User: What surface does this 87-residue minibinder cover? Its target is a tRNA-guanine(15) transglycosylase-like domain-containing protein from the FCB group.

Target: MGVGFPEDLVAAVERGVDLFDCVAPTRNGRNGSAFTPDGPVNIRNAEHREDPRPLDATCDCETCTTFSRGYLRHLFMAEELLGLRLLSLHNVRYLIRLAGEMRAAIRRSAFGPWAAEWRRRYLHSGSA

Starting binder: HSSSSSSSSRRRRAELLEQLEEAMEEAEDLYEAFVDSDDDDDDDDAFEAFAKAMAKVFAVFREAFREDGFSPEDLEAFLEFFRAIAS

The two are predicted to dock like this:
């Protein structure tokens, strides 16, 4: 069940816009959080210390095609500005690609099914 | 033929898709400028410009979900997406 009443809907939309302005890709990149199709990844997490995987194997940005999670974690733990830039670059690219997928789903009149599958995967709502 | 309601919904949808394409092209241009910039001093300005371009993209989506061509369920899905990336 989503937002049930008009005023709740208006407030939720306004809050969503405010949150986007405040927590845009730059903030998440600075905090070590990367958007991926399977949800956010915090690159500072110890599991990534020697992790050879890219942030997102489906992404075409320089970060994902050039650097491993382990390398990015190293940059973050060393407080290197390059790490912040590389994560932000990825997060920007992810949002551009996601907006493109949303537009394509609207074009083929399939936004509802697309959004449900996206939510299921990103929020892990169909798996424990 | 006369198809006022059905025709109106198709025109609104086409207009919104065109607005989305234009806003996304602006975001792509800003992304490419950011990729080409090696100057860390300009990163905050570039990301602010990109954030504004993306906010415009999502504002067009929000307007789409208030029109008859999109459902309240689609708006809810959009808001849940926004909350997910903000957390």
């Amino acid at each position: 069940m989503g937002v049930g009443f008009p005023e709740d809907l208006v407030a939720a939309v306004e809050r969503g816009v405010d949150l986007f302005d405040c927590v845009a890709p730059t903030r998440n990149g600075r905090n070590g959080s990367a958007f991926t199709p399977d949800g956010p990844v915090n690159i500072r997490n110890a599991e990534h210390r020697e992790d050879p995987r890219p942030l997102d194997a489906t992404c075409d940005c320089e970060t994902c095609t050039t650097f491993s999670r382990g390398y990015l974690r190293h940059l973050f733990m060393a407080e290197e500005l390059l790490g912040l830039r590389l994560l932000s670059l990825h997060n920007v690219r992810y949002l551009i690609r996601l907006a493109g997928e949303m537009r394509a789903a609207i074009r083929r009149s399939a936004f509802g099914p697309w959004a449900a599958e996206w939510r299921r995967r990103y929020l892990h709502s169909g798996s424990a | 033929h006369s198809s006022s309601s059905s025709s109106s919904s198709r025109r609104r949808r086409a207009e919104l898709l065109e607005q989305l394409e234009e806003a996304m092209e602006e975001a792509e241009d800003l992304y490419e400028a950011f990729v080409d910039s090696d100057d860390d001093d300009d990163d905050d300005d570039a990301f602010e410009a990109f954030a504004k371009a993306m906010a415009k993209v999502f504002a067009v989506f929000r307007e789409a979900f208030r029109e008859d061509g999109f459902s309240p369920e689609d708006l809810e899905a959009f808001l849940e997406f926004f909350r997910a990336i903000a957390s």

Model: It covers a largely helical, hydrophobic surface, including the target's F20, V92, I96, M102, I106 and W118, along with its charged R85, R93 and R103. All structures and binding effects here are computed, not measured. Each mutant of the three-helix binder is compared with the baseline, the best design so far.

User: Is predicted binding worse or better with E21D+A51E?

Model: Better, so this becomes the baseline. Binder A51 only grazes target F20, whereas the longer glutamate reaches target A24. Binder position 21 keeps its salt bridge to target R103. The added reach may help, but neither mutation is tested alone.

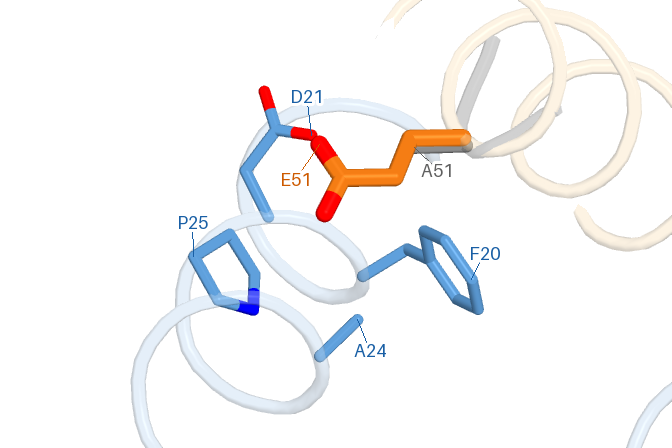
A51E near target F20, D21, A24 and P25, with the old side chain gray, the new one orange and target residues blue. Each close-up shows one of several predicted models, with close polar atoms joined by dashes; a bond that most other predictions lack is treated as absent in the text.

User: Is binding preserved, improved or reduced following L20I+I85A?

Model: Preserved, in the prediction, and the baseline stays. Binder I20 still meets target R103. Alanine at binder position 85 keeps target V23 but gives up F35 and W118, a loss with no evident net cost.

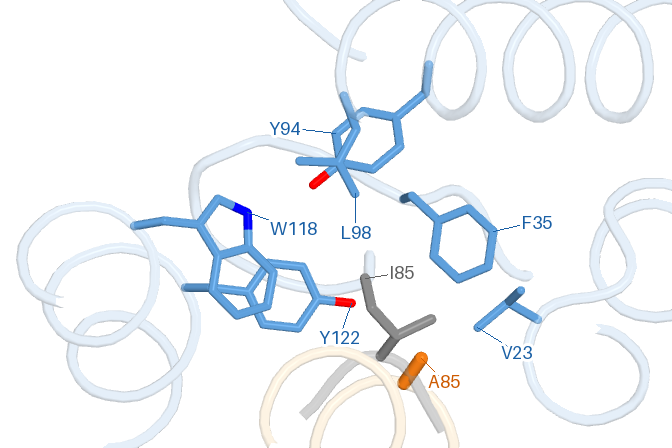
I85A beside target V23, F35 and W118.

User: If the baseline acquires F61H+F81A, which way does binding move?

Model: Downward, the model predicts. Binder H61 hydrogen-bonds to the backbone of target A99 and R103, but binder A81 loses target L98 and M102, and the binder shifts. The new polar bonds probably cannot replace two hydrophobic rings.

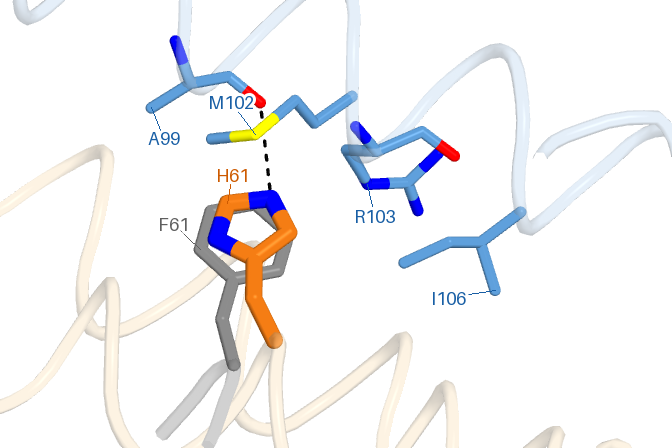
F61H among target A99, M102, R103 and I106.

User: Is E28S+F65Y a neutral change?

Model: No, it is predicted to be highly detrimental. Binder S28 loses the salt bridge to target R93, while binder Y65 keeps target F111 but loses I106. A hydroxyl may suit that nonpolar patch poorly, though this pair cannot separate the two effects.

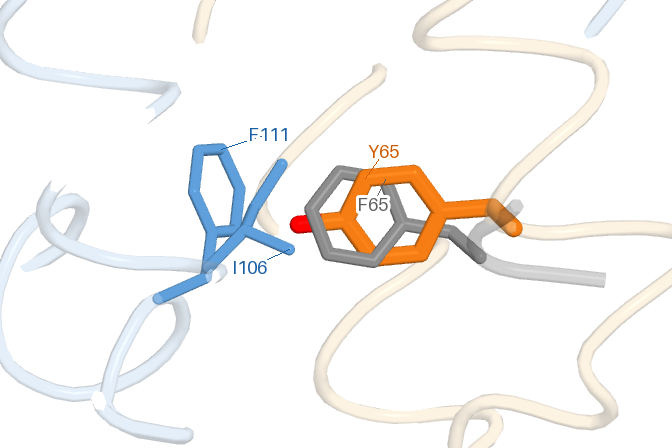
F65Y with target I106 and F111.

User: Does F50G+V57E do anything to binding at all?

Model: Yes, it weakens predicted binding. Binder F50 rests against target V92 and I96, whereas glycine hardly reaches V92. Binder E57 brings a charge against target I96. Lost packing, a misplaced charge and glycine's tendency to loosen helices could all contribute.

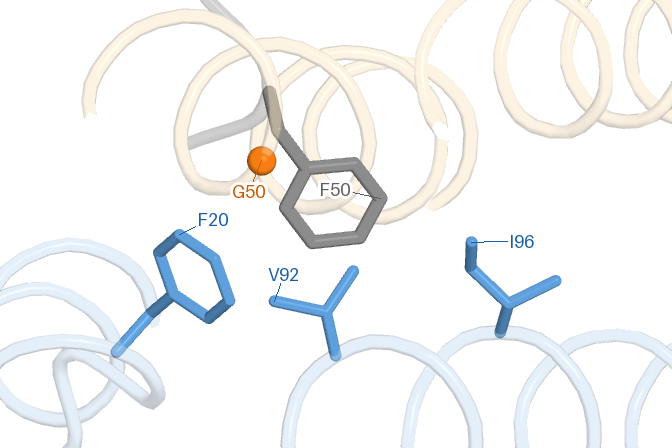
F50G near target F20, V92 and I96.

User: Does binding get worse or better with F82M+A84I?

Model: Better, as computed, and both mutations carry forward. Binder I84 keeps alanine's contacts with target W118, Y122 and L123 and adds R119, plausibly filling more space. Binder M82 gives up target L19 and only brushes F20. The credit belongs to the pair.

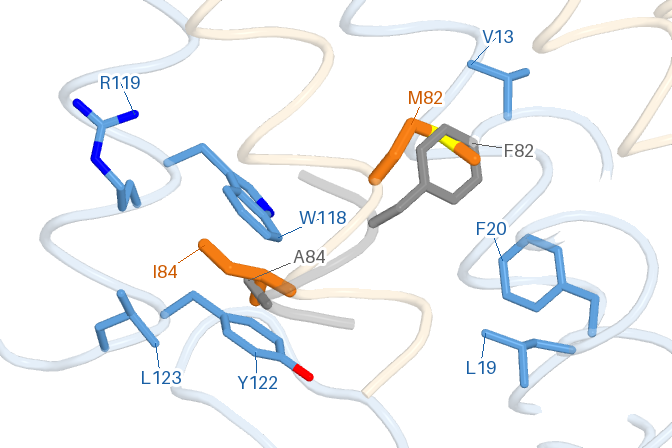
A84I and F82M with target L19, F20, W118, R119, Y122 and L123.

User: Does V60L+I85L preserve, improve or reduce binding?

Model: It improves modelled binding and becomes the baseline. Binder L85 keeps target F35 and W118 while exchanging F20 for L98. Binder position 60 has no lasting target contact either way. Leucine may fit better at 85 or favor the helix at either position.

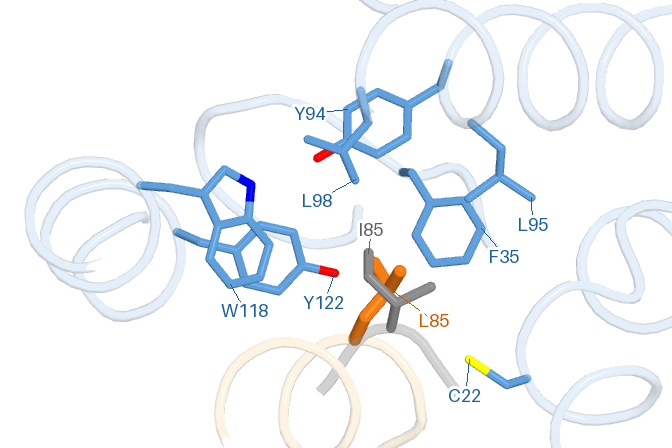
I85L beside target F35, L98 and W118.

User: Suppose the baseline gains S37L+E51S. Where does binding go?

Model: Probably nowhere; the prediction is flat and the baseline stands. Binder position 37 hydrogen-bonds to target R85 through its backbone, which leucine can also do. Binder S51 loses target A24 and P25, suggesting that those contacts are dispensable here.

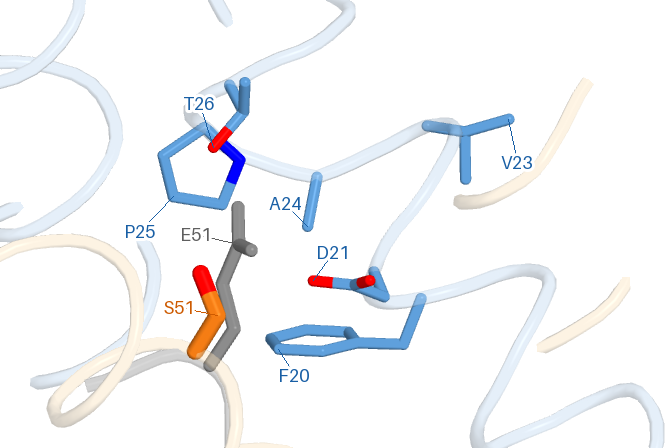
E51S near target F20, D21, A24 and P25.

User: Is M54L+F81M neutral as far as binding goes?

Model: No, it is predicted to be beneficial, and both mutations join the baseline. Binder L54 adds target V92 to L95 and I96. Binder M81 keeps the ring's partners, target L98, M102, W114 and W118. Together they may refine the fit while keeping both sites hydrophobic.

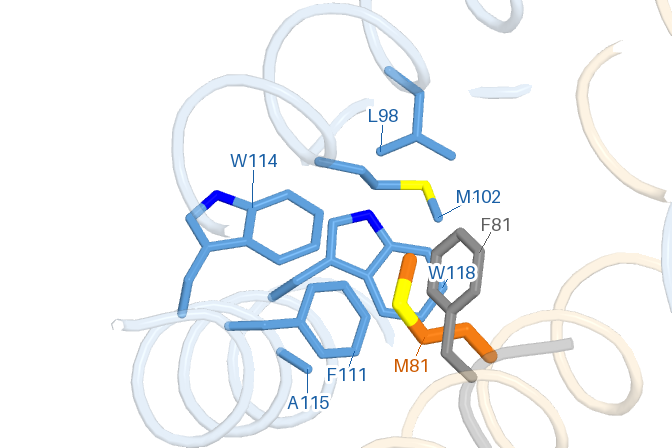
F81M among target L98, M102, W114 and W118.

User: Does L17I+E51L have any effect on binding?

Model: Yes, computed binding weakens. Binder I17 loses target R103. In this baseline, binder E51 hydrogen-bonds to the side chain and backbone of target T26; leucine's side chain cannot, and only skims the area. The binder also repositions, and either loss could be responsible.

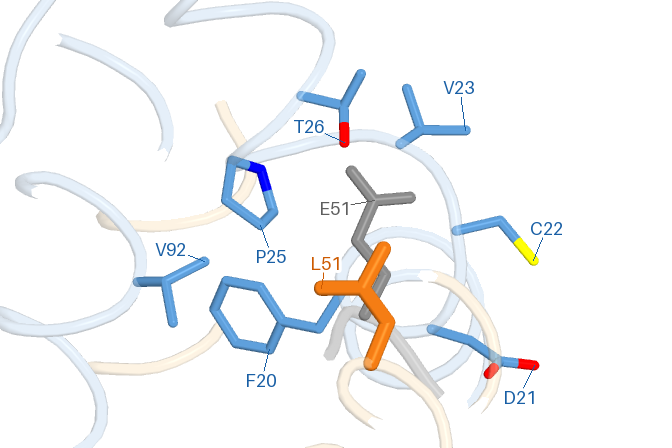
E51L near target F20, P25, T26 and V92.

User: Is binding worse or better with D40L+R62M?

Model: Neither, by prediction, so neither mutation is kept. Binder L40 replaces a salt bridge to target R85 with simple packing, and binder position 62 moves from target F20 to V13. The new contacts may roughly offset the old.

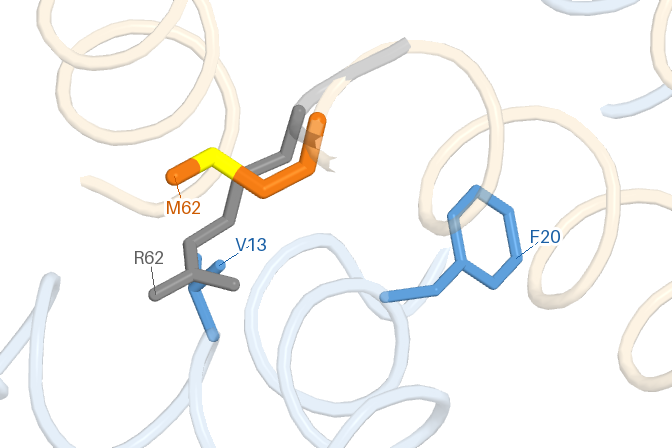
R62M with target V13 and F20.

User: Following F61L+M81E, is binding preserved, improved or reduced?

Model: Greatly reduced, in the model. Binder L61 no longer reaches target I106. Binder E81 leaves target L98, M102, W114 and W118 for a salt bridge with R119, and the binder sits differently. A charge seems ill suited to that hydrophobic pocket, though the smaller residue at 61 may share the blame.

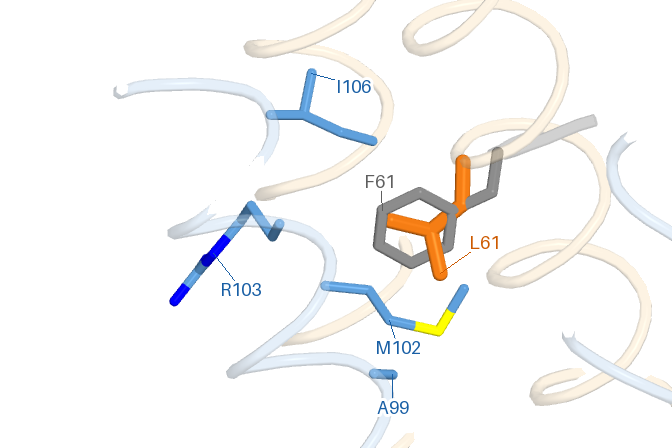
F61L among target A99, M102, R103 and I106.

User: Which direction would binding take with L17E+Y31F?

Model: It is expected to stay level, leaving the baseline in place. Binder E17 still lies against target R103 and adds a salt bridge to it. Binder F31 keeps target L89, R93 and I96 and adds V92, so the tyrosine hydroxyl appears unnecessary.

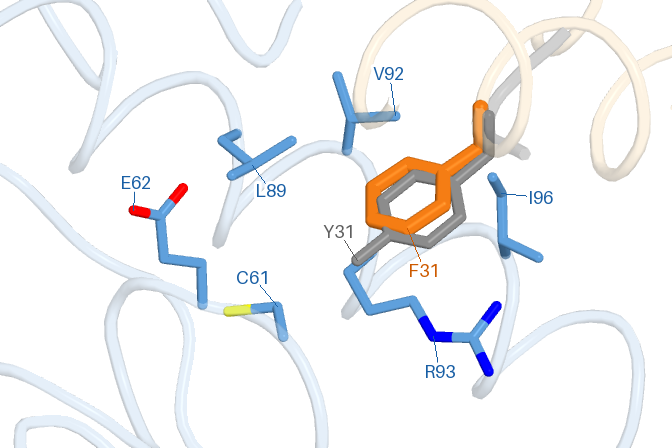
Y31F beside target L89, V92, R93 and I96.

User: Does D40N+M82V count as neutral?

Model: Yes, it is predicted to be neutral and is not adopted. Binder N40 holds target R85 with a hydrogen bond in place of a salt bridge, and binder position 82 trades target F20 for L19. Both look like comparable exchanges.

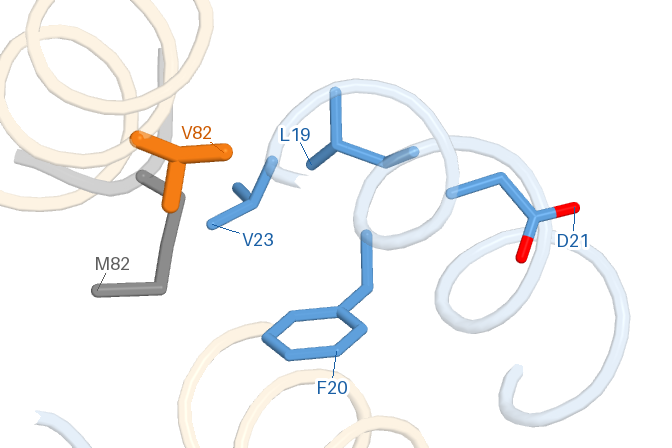
M82V near target L19 and F20.

User: Does A55R+L79E change binding at all?

Model: Not really, as modelled, so the baseline holds. Binder R55 gives up target V17, lies against F20 and forms a salt bridge with the target's D21. Binder position 79 makes no persistent contact before or after. The contacts do not explain why the new bridge brings no gain.

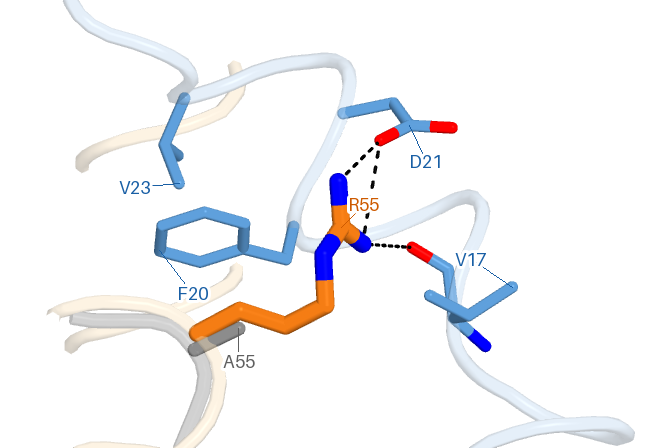
A55R with target V17, F20 and D21.

User: Does E28K+F47D make binding worse or better?

Model: Neither; predicted binding is about the same, and the baseline remains. Binder K28 loses the bridge to target R93. Binder D47 loses target S88, L89 and V92 but keeps T26 and pairs with R30, which may compensate. Since the R93 bridge can go here, F65Y becomes the likelier cause of the E28S+F65Y drop, though that is unproven.

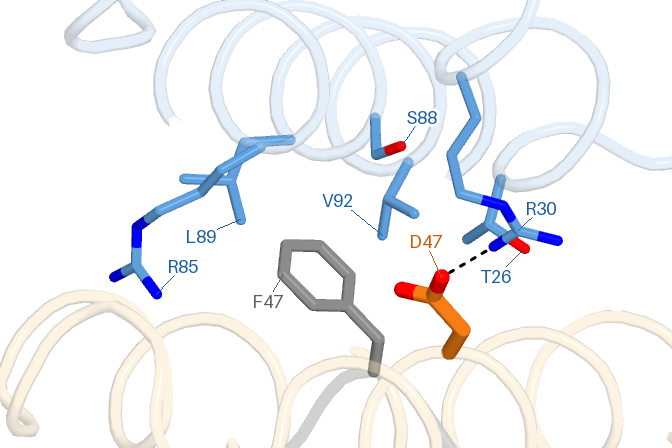
F47D among target T26, R30, S88, L89 and V92.

User: Is binding preserved, improved or reduced with L20Q+F70L?

Model: Reduced, according to the prediction. Binder position 20 scarcely meets target R103 in either form. In the binder's loop, F70 leans on target I106, while leucine finds no stable partner, perhaps because it lacks the ring's reach.

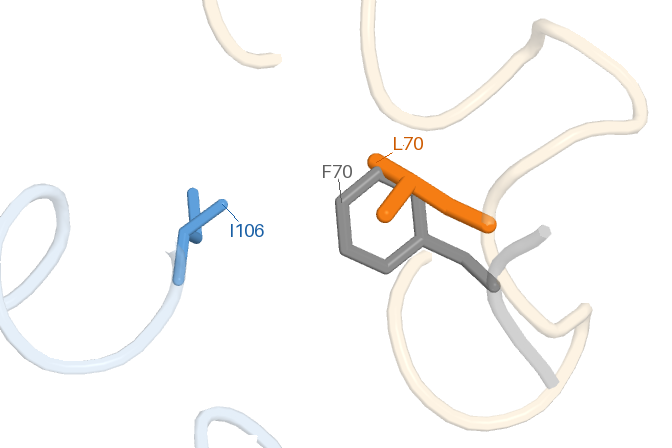
F70L with target I106.

User: If L17Q+F58Y enters the baseline, where does binding move?

Model: Most likely nowhere, the model says, so the pair is left out. Binder Q17 stays against target R103 and hydrogen-bonds to it. Binder Y58 keeps target L95 and M102 and bonds to the backbone of L95 and A99. Those bonds may just repay the cost of taking its hydroxyl out of water.

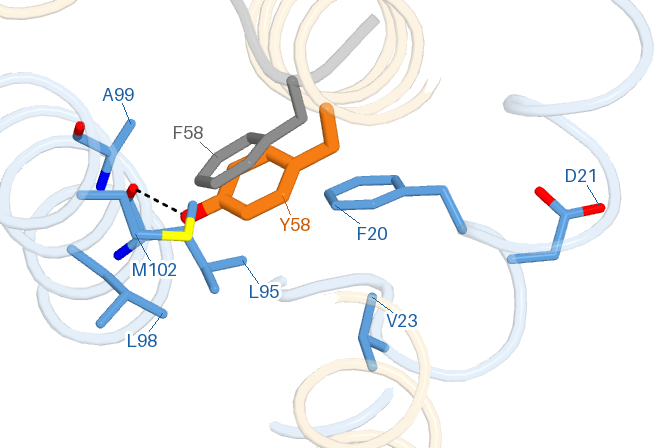
F58Y among target F20, L95, A99 and M102.

User: Is A27K+F70K neutral for binding?

Model: No, its computed effect is detrimental. Binder position 27 remains at the fringe of target I96, while binder K70 loses target I106. Both mutants that replace binder F70 fare worse, which suggests that its ring matters, although each carries a second mutation.

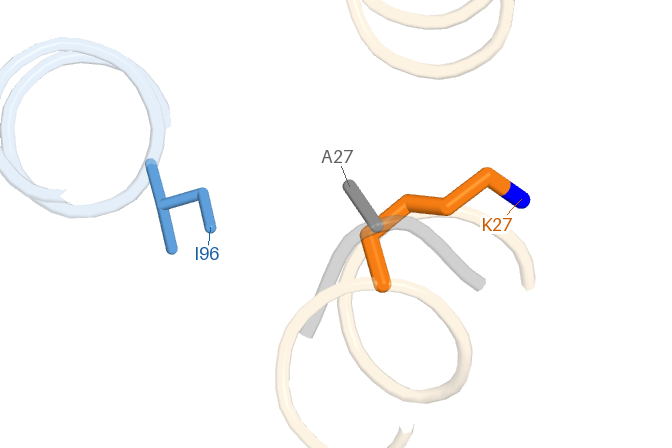
A27K with target I96.

User: Which design is best overall?

Model: The one carrying E21D+A51E+M54L+V60L+F81M+F82M+A84I+I85L. It is predicted to bind far better than the start, with a confidently modelled interface.

Its sequence: HSSSSSSSSRRRRAELLEQLDEAMEEAEDLYEAFVDSDDDDDDDDAFEAFEKALAKVFALFREAFREDGFSPEDLEAFLEMMRILAS

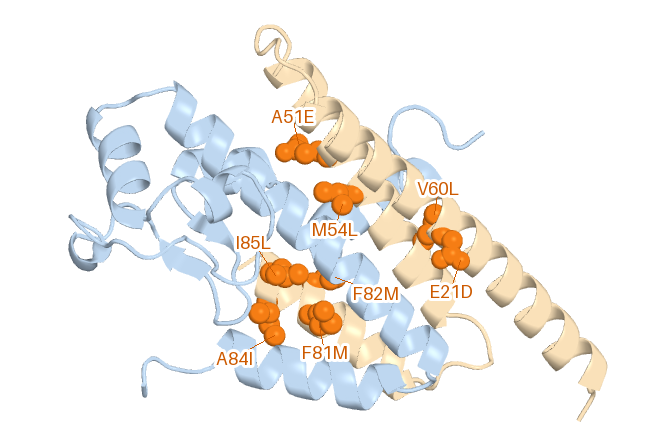
The final complex, with the target pale blue, the binder pale orange and side chains that differ from the start as orange spheres.

User: What does this target want from a binder?

Model: The predictions favor broad hydrophobic coverage, though paired mutations make each position's role an inference. They favor phenylalanines at binder positions 61, 65 and 70 around target I106, and a large nonpolar residue such as methionine at binder 81, against target L98, M102, W114 and W118. Binder F50 and L54 cover the area around target V92, while binder I84 and L85 cover target W118 and Y122.

Polar contacts appear more negotiable. In the best design, binder D21 pairs with target R103 and R107, binder E28 with target R93, and binder D40 and D43 with target R85, while binder E51 hydrogen-bonds to target T26. Several such contacts can be traded without a predicted penalty, and extra salt bridges do not reliably help. Binder position 17 accepts leucine, glutamate or glutamine, all of which reach target R103.

The predictions argue against replacing the binder's phenylalanines at 61, 65 and 70, putting alanine or glutamate at 81, combining glycine at 50 with glutamate at 57, or combining isoleucine at 17 with leucine at 51. Most predicted gains come from modest reshaping of side chains that stay hydrophobic.